# Mutational analysis of a minibinder against Cu-Zn superoxide dismutase

The target was Cu-Zn superoxide dismutase, with the sequence: MQAVVILRGDSSVSGTVTFEQPTSGGRVKVSGKLTGFPPNSLHGFHVHQLGDLTGGCASAGPHFDVYGKTHGAPTAAERHVGDLGNILADASGEVEFVITDKIISLNGLTSIDGRSVVVHAGEDDLGLGGDDESRKTGNAGARAACGVIGKSAPV

The starting binder was: QNLEQKIKKKLLEYGIQSLMEVDREFLLFINENKIELDSDEFYIEILTEFLKEREKRLKEENQ

Predicted complex (target, then binder):
């Protein structure tokens, strides 16, 4: 199963992210290519609850979750479903990455289909910041770009 | 869960208190080598390889 999102916003950040889940209930491979970041910068990368972009990225809602968890690193037991950590821009302000995640899915209760991806202006502190905002958003800051996750054509 | 505890243990073996201290360097290592972390066991193997390479580099820079 495959999905795609095109990321745009009121910033210089744009790009495309793809999702591949070969086996139902298996890991999801997340691949992205983005531009328009400051050089050598980290950015929070999350699935947000809603595919509602009628108010730009603000209407996407909070990080996607179904288990009543707080914000954490992708490797933490305590994380939202949508908590995919940081992506890293290179010296030219471009990001090319591959993430493999066992918590998100393209089907079932934790399906990200029809939800949104938001790339943040700031670094995700991975829930380790020690304050209440860390446990909600990782202190990742403004929503630089976003897009709705939709099913993609087979390749 | 079990992966998180294993990560903390491995980092402490290298004197590192949290993943945040090396997150940038580890992401760079993953991206440059096009590594797909497709199991918890492989994650720990790659983290260990990264930490060994990092420690070696730091020792060479201090000579």
């Amino acid at each position: 199963m495959q999905a795609v999102v095109i990321l745009r916003g009121d910033s210089s950040v744009s790009g495309t992210v793809t999702f591949e889940q070969p086996t139902s209930g298996g890991r999801v491979k997340v691949s992205g290519k983005l531009t328009g970041f400051p050089p050598n910068s980290l950015h929070g990368f999350h699935v947000h609850q809603l595919g509602d972009l009628t108010g730009g990225c603000a209407s996407a809602g909070p990080h996607f979750d179904v288990y009543g968890k707080t914000h954490g690193a992708p490797t933490a037991a305590e994380r939202h479903v949508g908590d995919l950590g940081n992506i890293l821009a290179d010296a030219s302000g471009e990001v090319e990455f591959v993430i493999t995640d066992k918590i998100i899915s393209l089907n079932g209760l934790t399906s990200i289909d029809g939800r949104s991806v938001v790339v943040h202006a700031g670094e995700d502190d991975l829930g380790l910041g020690g304050d209440d905002e860390s446990r909600k958003t990782g202190n990742a800051g403004a929503r630089a770009a976003c897009g709705v996750i939709g099913k993609s054509a087979p390749v | 869960q079990n992966l998180e505890q294993k990560i903390k243990k491995k980092l402490l073996e290298y004197g590192i208190q949290s993943l945040m201290e090396v997150d940038r360097e580890f992401l760079l290592f993953i991206n440059e080598n096009k590594i797909e972390l497709d199991s918890d066991e492989f994650y720990i193997e790659i983290l260990t390889e990264f930490l060994k390479e990092r420690e070696k580099r730091l020792k060479e820079e201090n000579q």

All structures, and all judgments of whether a mutation strengthened, weakened or preserved binding, were computed rather than measured.

Step 1. With S39Q, predicted binding came out weaker than for the starting design, which remained the baseline. Binder S39, in a loop, had only grazed target R27. The glutamine made a backbone hydrogen bond to it, hydrogen-bonded to target D101 and lay against target T75 and K102. Binder L37 and D38 gained contacts with target T100, and D38 exchanged its backbone hydrogen bond to target R27 for a salt bridge. However, binder D40 lost its salt bridges to target R27 and K102, which probably outweighed the gains.

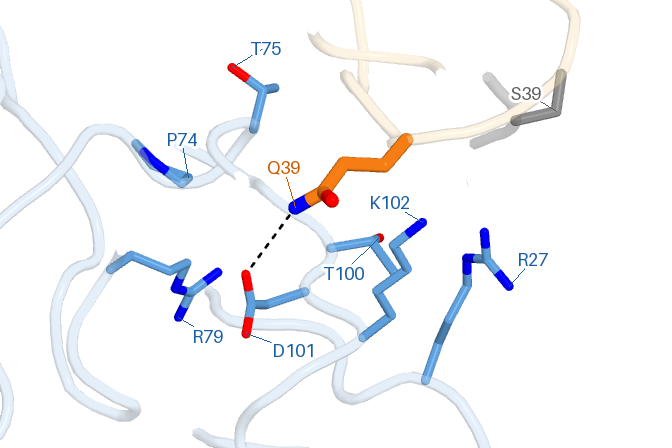
S39Q near target R27, T75, D101 and K102, with the old binder laid onto the new pose, the old side chain gray, the new one orange and target residues blue. Each close-up shows one of several predicted models, with close polar atoms joined by dashes; a bond that most other predictions lack is treated as absent in the text.

Step 2. In the D23E variant, the modelled interaction with the target was strengthened, and this design became the baseline. The helix 2 residue kept its hydrogen bond to target N86 and now also packed against it, while staying near the like-charged target E123. The extra methylene group probably improved the fit without sacrificing the polar contact.

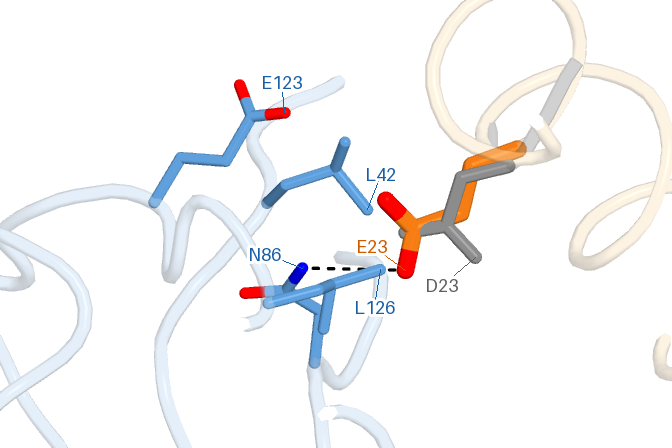
D23E with target L42, N86, E123 and L126.

Step 3. With D38P introduced, the predicted affinity of the binder for the target fell. The backbone hydrogen bond from this loop position to target R27 persisted, so the contacts did not explain the decline. Proline may have constrained the loop unfavorably, or the lost negative charge may have mattered beside the arginine.

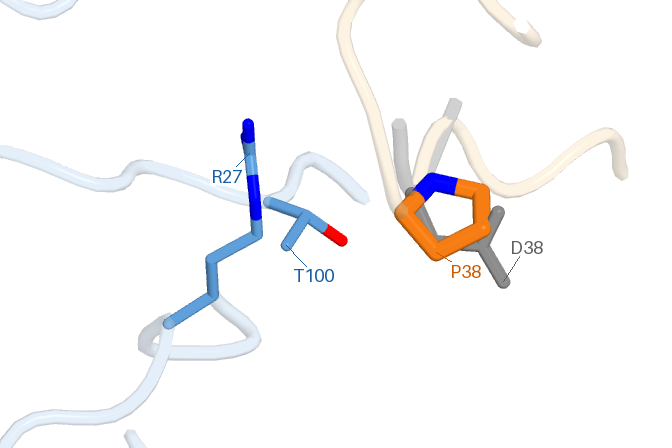
D38P with target R27 and T100.

Step 4. With L58E in place, the binder appeared to match the baseline in computed affinity, and the mutation was not kept. Neither leucine nor glutamate at this helix 3 position made lasting contact with the target.

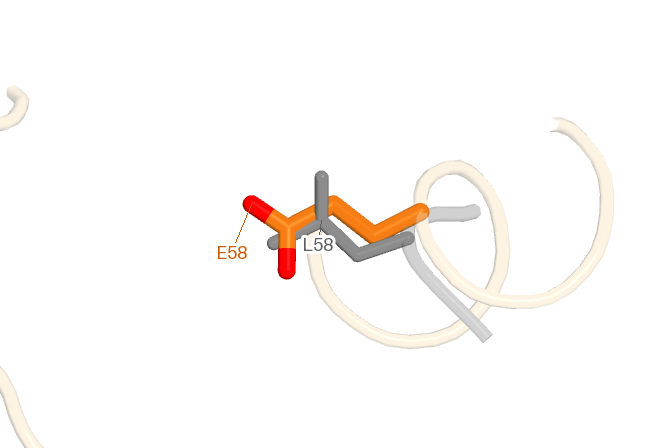
L58E, with no target residue close enough to show.

Step 5. With L3K, predicted binding came out weaker than for the baseline. Binder L3, in helix 1, had rested against target T75. Lysine gave up that contact and placed a positive charge near target R27, so lost packing and repulsion may both have contributed.

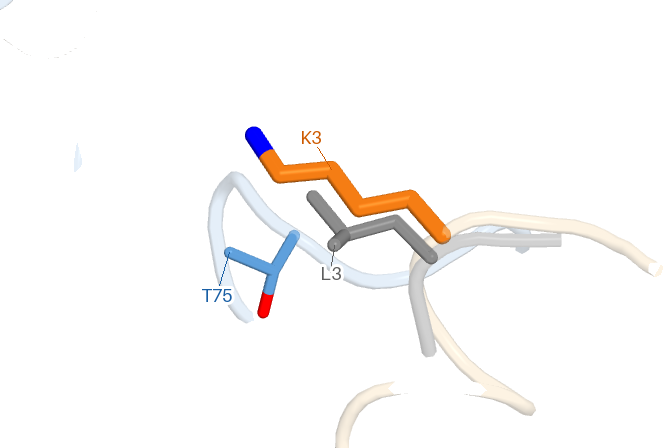
L3K beside target T75.

Step 6. In the S39Q variant, now built on D23E, the modelled interaction was greatly weakened. In place of serine's marginal contact with target R27, glutamine packed against target T75 and hydrogen-bonded to target D101. The contacts of binder L37 and D38 changed as in step 1, and binder D40 again lost its salt bridges to target R27 and K102. The recurrence suggested that those charge pairs were worth more than the added contacts.

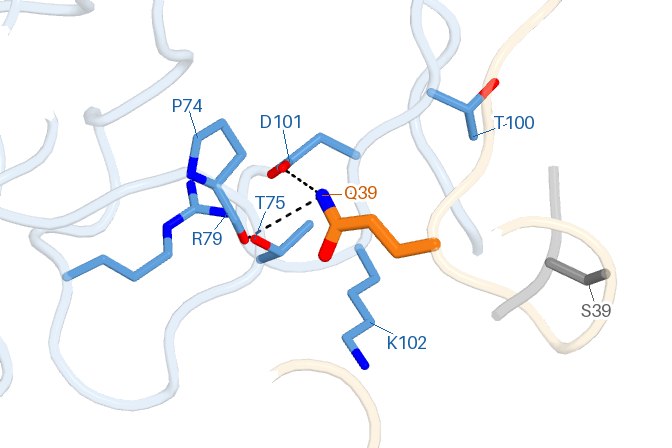
S39Q near target T75, T100, D101 and K102, with the old binder laid onto the new pose.

Step 7. With E4I introduced, predicted affinity fell sharply. Binder E4, in helix 1, had lain against target A76 and hydrogen-bonded to the backbone of target A77. An isoleucine side chain cannot form that bond, which may have anchored the helix. The variant could not be placed reliably on the target, leaving its contacts uncertain.

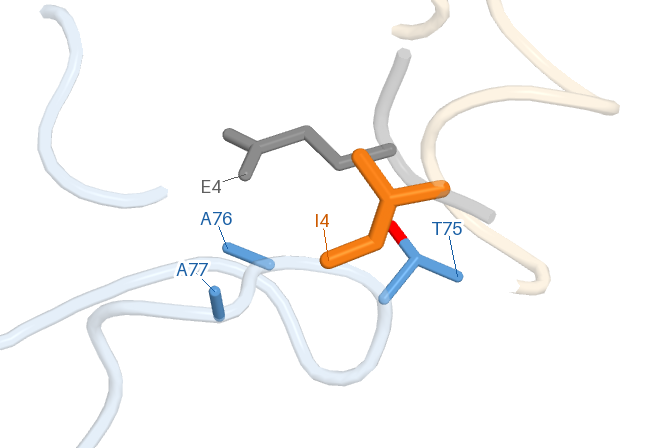
E4I with target T75, A76 and A77.

Step 8. With D40M in place, the binder was predicted to underperform the baseline by a wide margin. Methionine at this helix 3 position packed against target K102 but could not replace aspartate's salt bridges to target R27 and K102. Binder L37 gained a backbone hydrogen bond with target T100, while binder D38 lost its own to target R27. As with S39Q, the result implied that this basic patch needed a well-placed carboxylate.

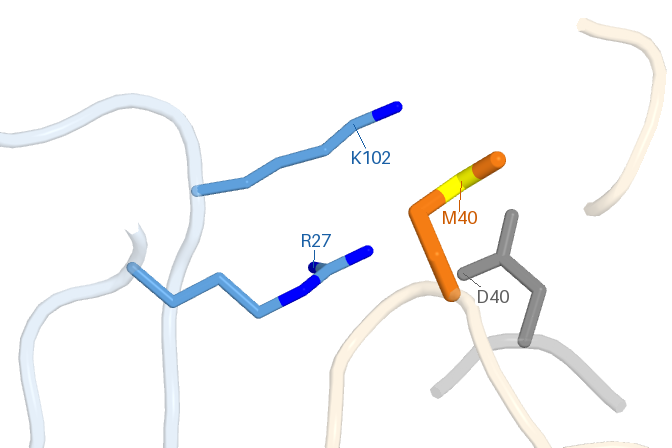
D40M with target R27 and K102.

Step 9. With E23R, predicted binding came out far weaker than for the baseline. Arginine formed a salt bridge with target E123 and lay against both it and target L42, but the hydrogen bond and packing with target N86 disappeared. Engaging that asparagine seemed to matter more than turning a nearby repulsion into an attraction.

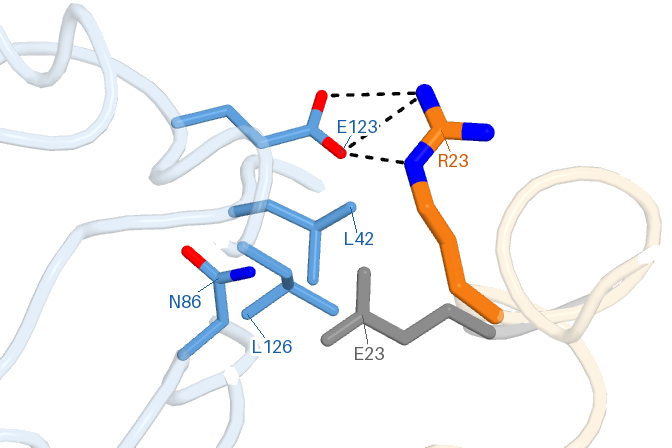
E23R with target L42, N86, E123 and L126.

Step 10. In the R24Y variant, the modelled interaction was weakened. Binder R24, in helix 2, had hydrogen-bonded to the backbone of target N40 and rested on target L42. Tyrosine packed against target N40, L42 and L88 but lacked the hydrogen bond, for which the broader packing apparently did not compensate.

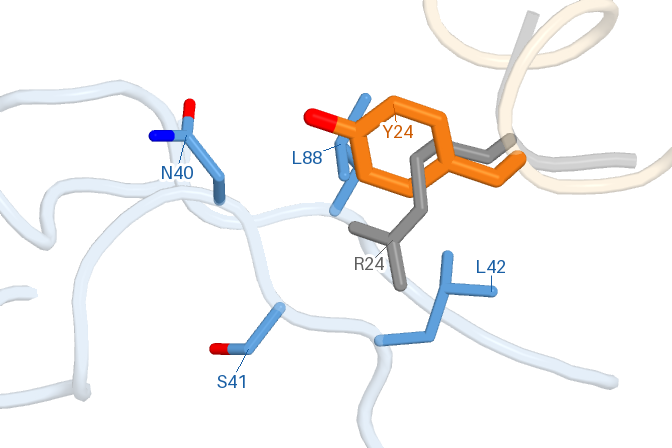
R24Y with target N40, S41, L42 and L88.

Step 11. With L19F introduced, predicted affinity rose, and D23E/L19F became the baseline. Binder L19, in helix 2, had made no persistent contact with the target, whereas phenylalanine reached L126 in a target loop. The larger aromatic side chain probably covered hydrophobic surface that leucine had left exposed.

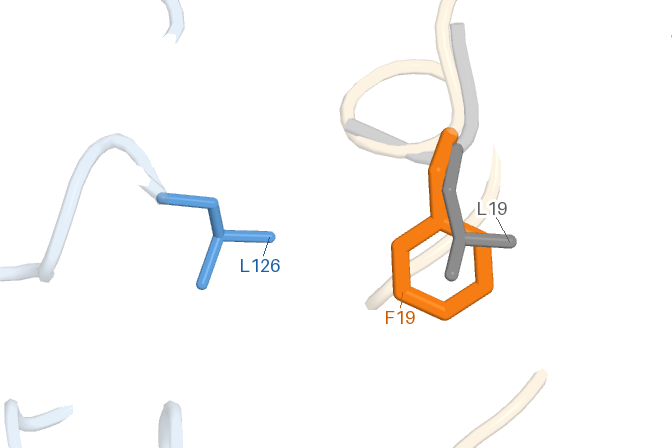
L19F beside target L126.

Step 12. With D38P in place on the new baseline, the binder was predicted to underperform it. This time the backbone hydrogen bond to target R27 was lost and proline only brushed target T100, although binder E36 gained packing against target K29. Because proline had also fared worse with that bond intact in step 3, loop restriction or lost charge seemed the likelier common cause.

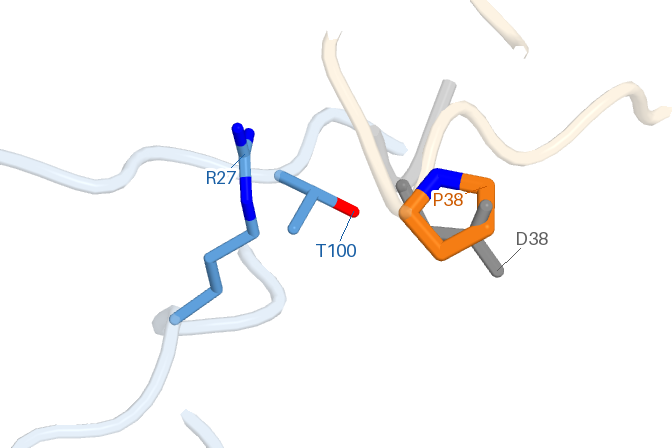
D38P with target R27 and T100.

Step 13. With E45D, predicted binding came out about equal to the baseline, which was retained. The mutation shortened a helix 3 side chain without altering its charge, and neither form consistently touched the target.

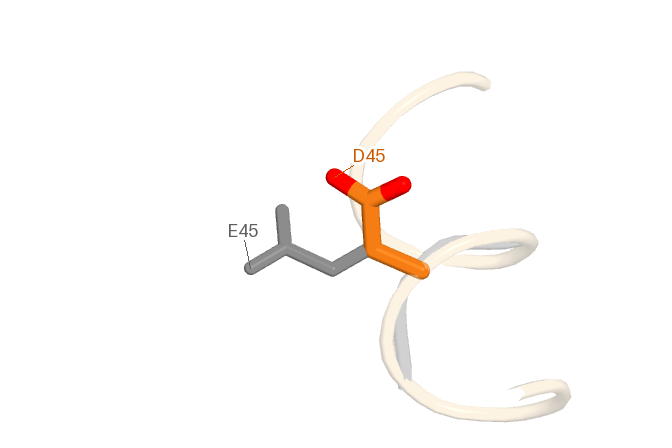
E45D, with no target residue near enough to draw.

Step 14. In the E4K variant, the modelled interaction was greatly weakened, and no dependable bound arrangement emerged. Lysine, like isoleucine in step 7, lacks a side-chain hydrogen-bond acceptor. Similar results from such different residues pointed to a need for glutamate's bond to the backbone of target A77, perhaps together with its fit against target A76.

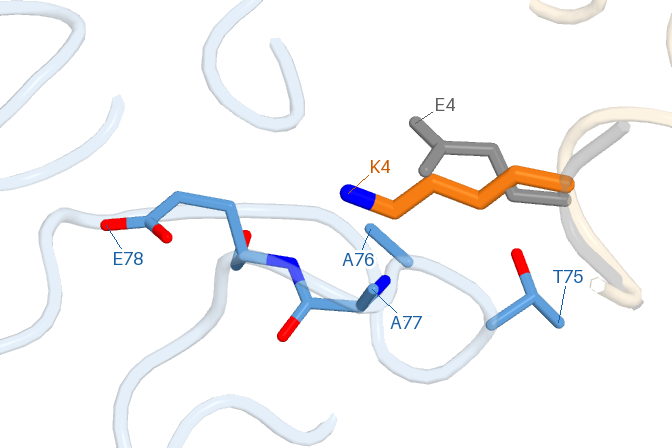
E4K near target T75, A76, A77 and E78, with the variant laid onto the earlier design's pose.

Step 15. With E36L introduced, predicted affinity held steady, and the baseline was unchanged. This loop residue lost its salt bridge to target K29, stayed against target V98 and added packing with target T100. Nonpolar contact along the target strand appeared to offset the lost charge pair.

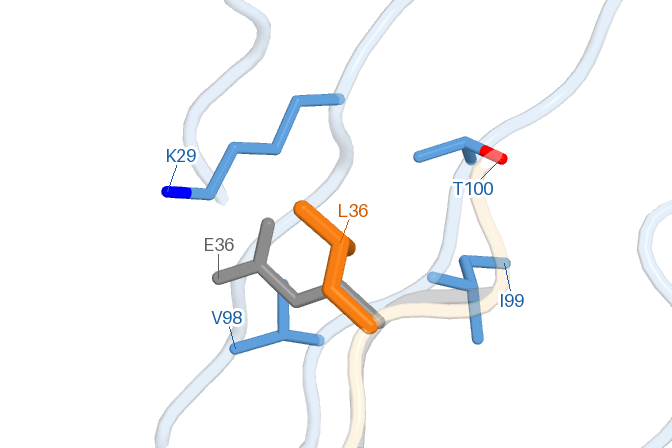
E36L with target K29, V98, I99 and T100.

Step 16. With L58E in place, now alongside D23E/L19F, the binder again appeared to match the baseline in computed affinity. As in step 4, neither side chain engaged the target steadily, and the mutation was not carried forward.

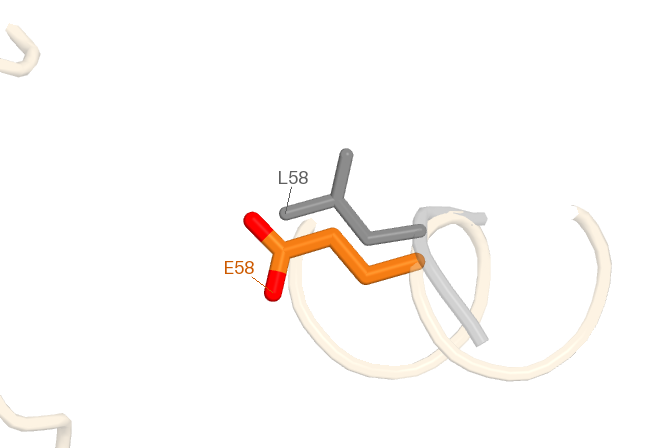
L58E, with no target residue within drawing range.

Step 17. With R24N, predicted binding came out far weaker than for the baseline. Arginine had hydrogen-bonded to the backbone of target N40 while lying across target L42 and L88. Asparagine was probably too short to do both, although the variant's placement was too uncertain to confirm this. Tyrosine, which preserved packing in step 10, had cost less.

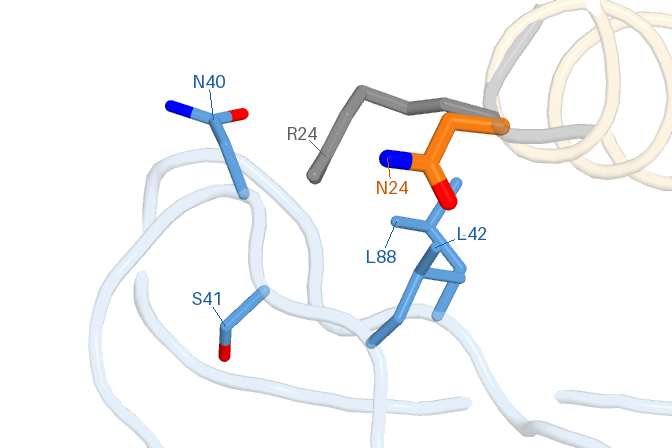
R24N near target N40, S41, L42 and L88, with the variant laid onto the earlier design's pose.

Step 18. In the E32Q variant, the modelled interaction was preserved, and the mutation was not adopted. It removed a charge from a helix 2 position that had no stable target contact before or after.

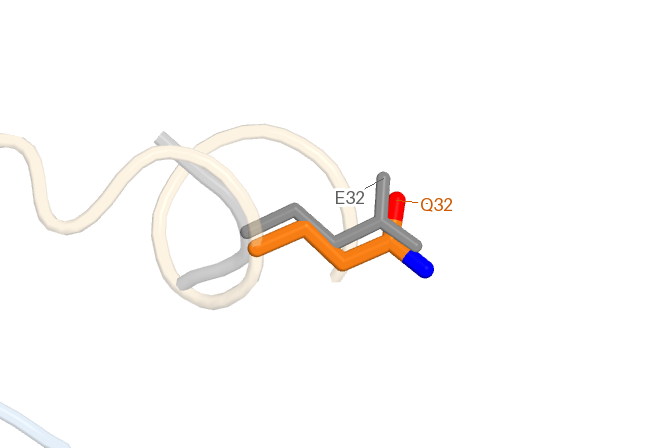
E32Q, with no target residue close enough to show.

The best design overall was D23E/L19F, which had a confidently modelled interface and was predicted to bind far better than the starting design. Its sequence was: QNLEQKIKKKLLEYGIQSFMEVEREFLLFINENKIELDSDEFYIEILTEFLKEREKRLKEENQ

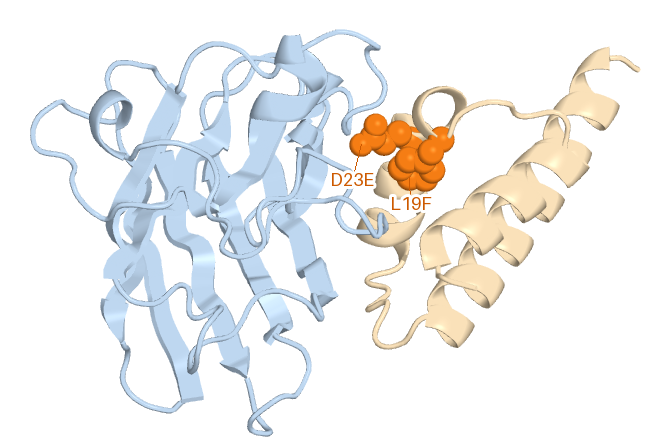
The final complex, with the target pale blue, the binder pale orange and the mutated side chains F19 and E23 as orange spheres.

Taken together, the predictions favored a binder that held specific polar contacts and extended the packing beside them. In helix 1, they favored glutamate at position 4 to bond with the backbone of target A77, and leucine over lysine at position 3 against target T75. Helix 2 did best with an aromatic ring at position 19 for target L126, glutamate at 23 for target N86, and a long hydrogen-bond donor, arginine, at 24 for target N40, L42 and L88. In helix 3, the preference was for an acidic residue at 40, paired with target R27 and K102. Binder I7, M20, L27, L28 and Y43 supplied further packing but were not varied.

Binder position 36 accepted either glutamate or leucine, and the substitutions at 32, 45 and 58 made little predicted difference. The predictions disfavored proline at 38, glutamine at 39, positive charge at 3, 4 or 23, and giving up the polar contacts of positions 4, 23, 24 or 40, even where new contacts formed in exchange.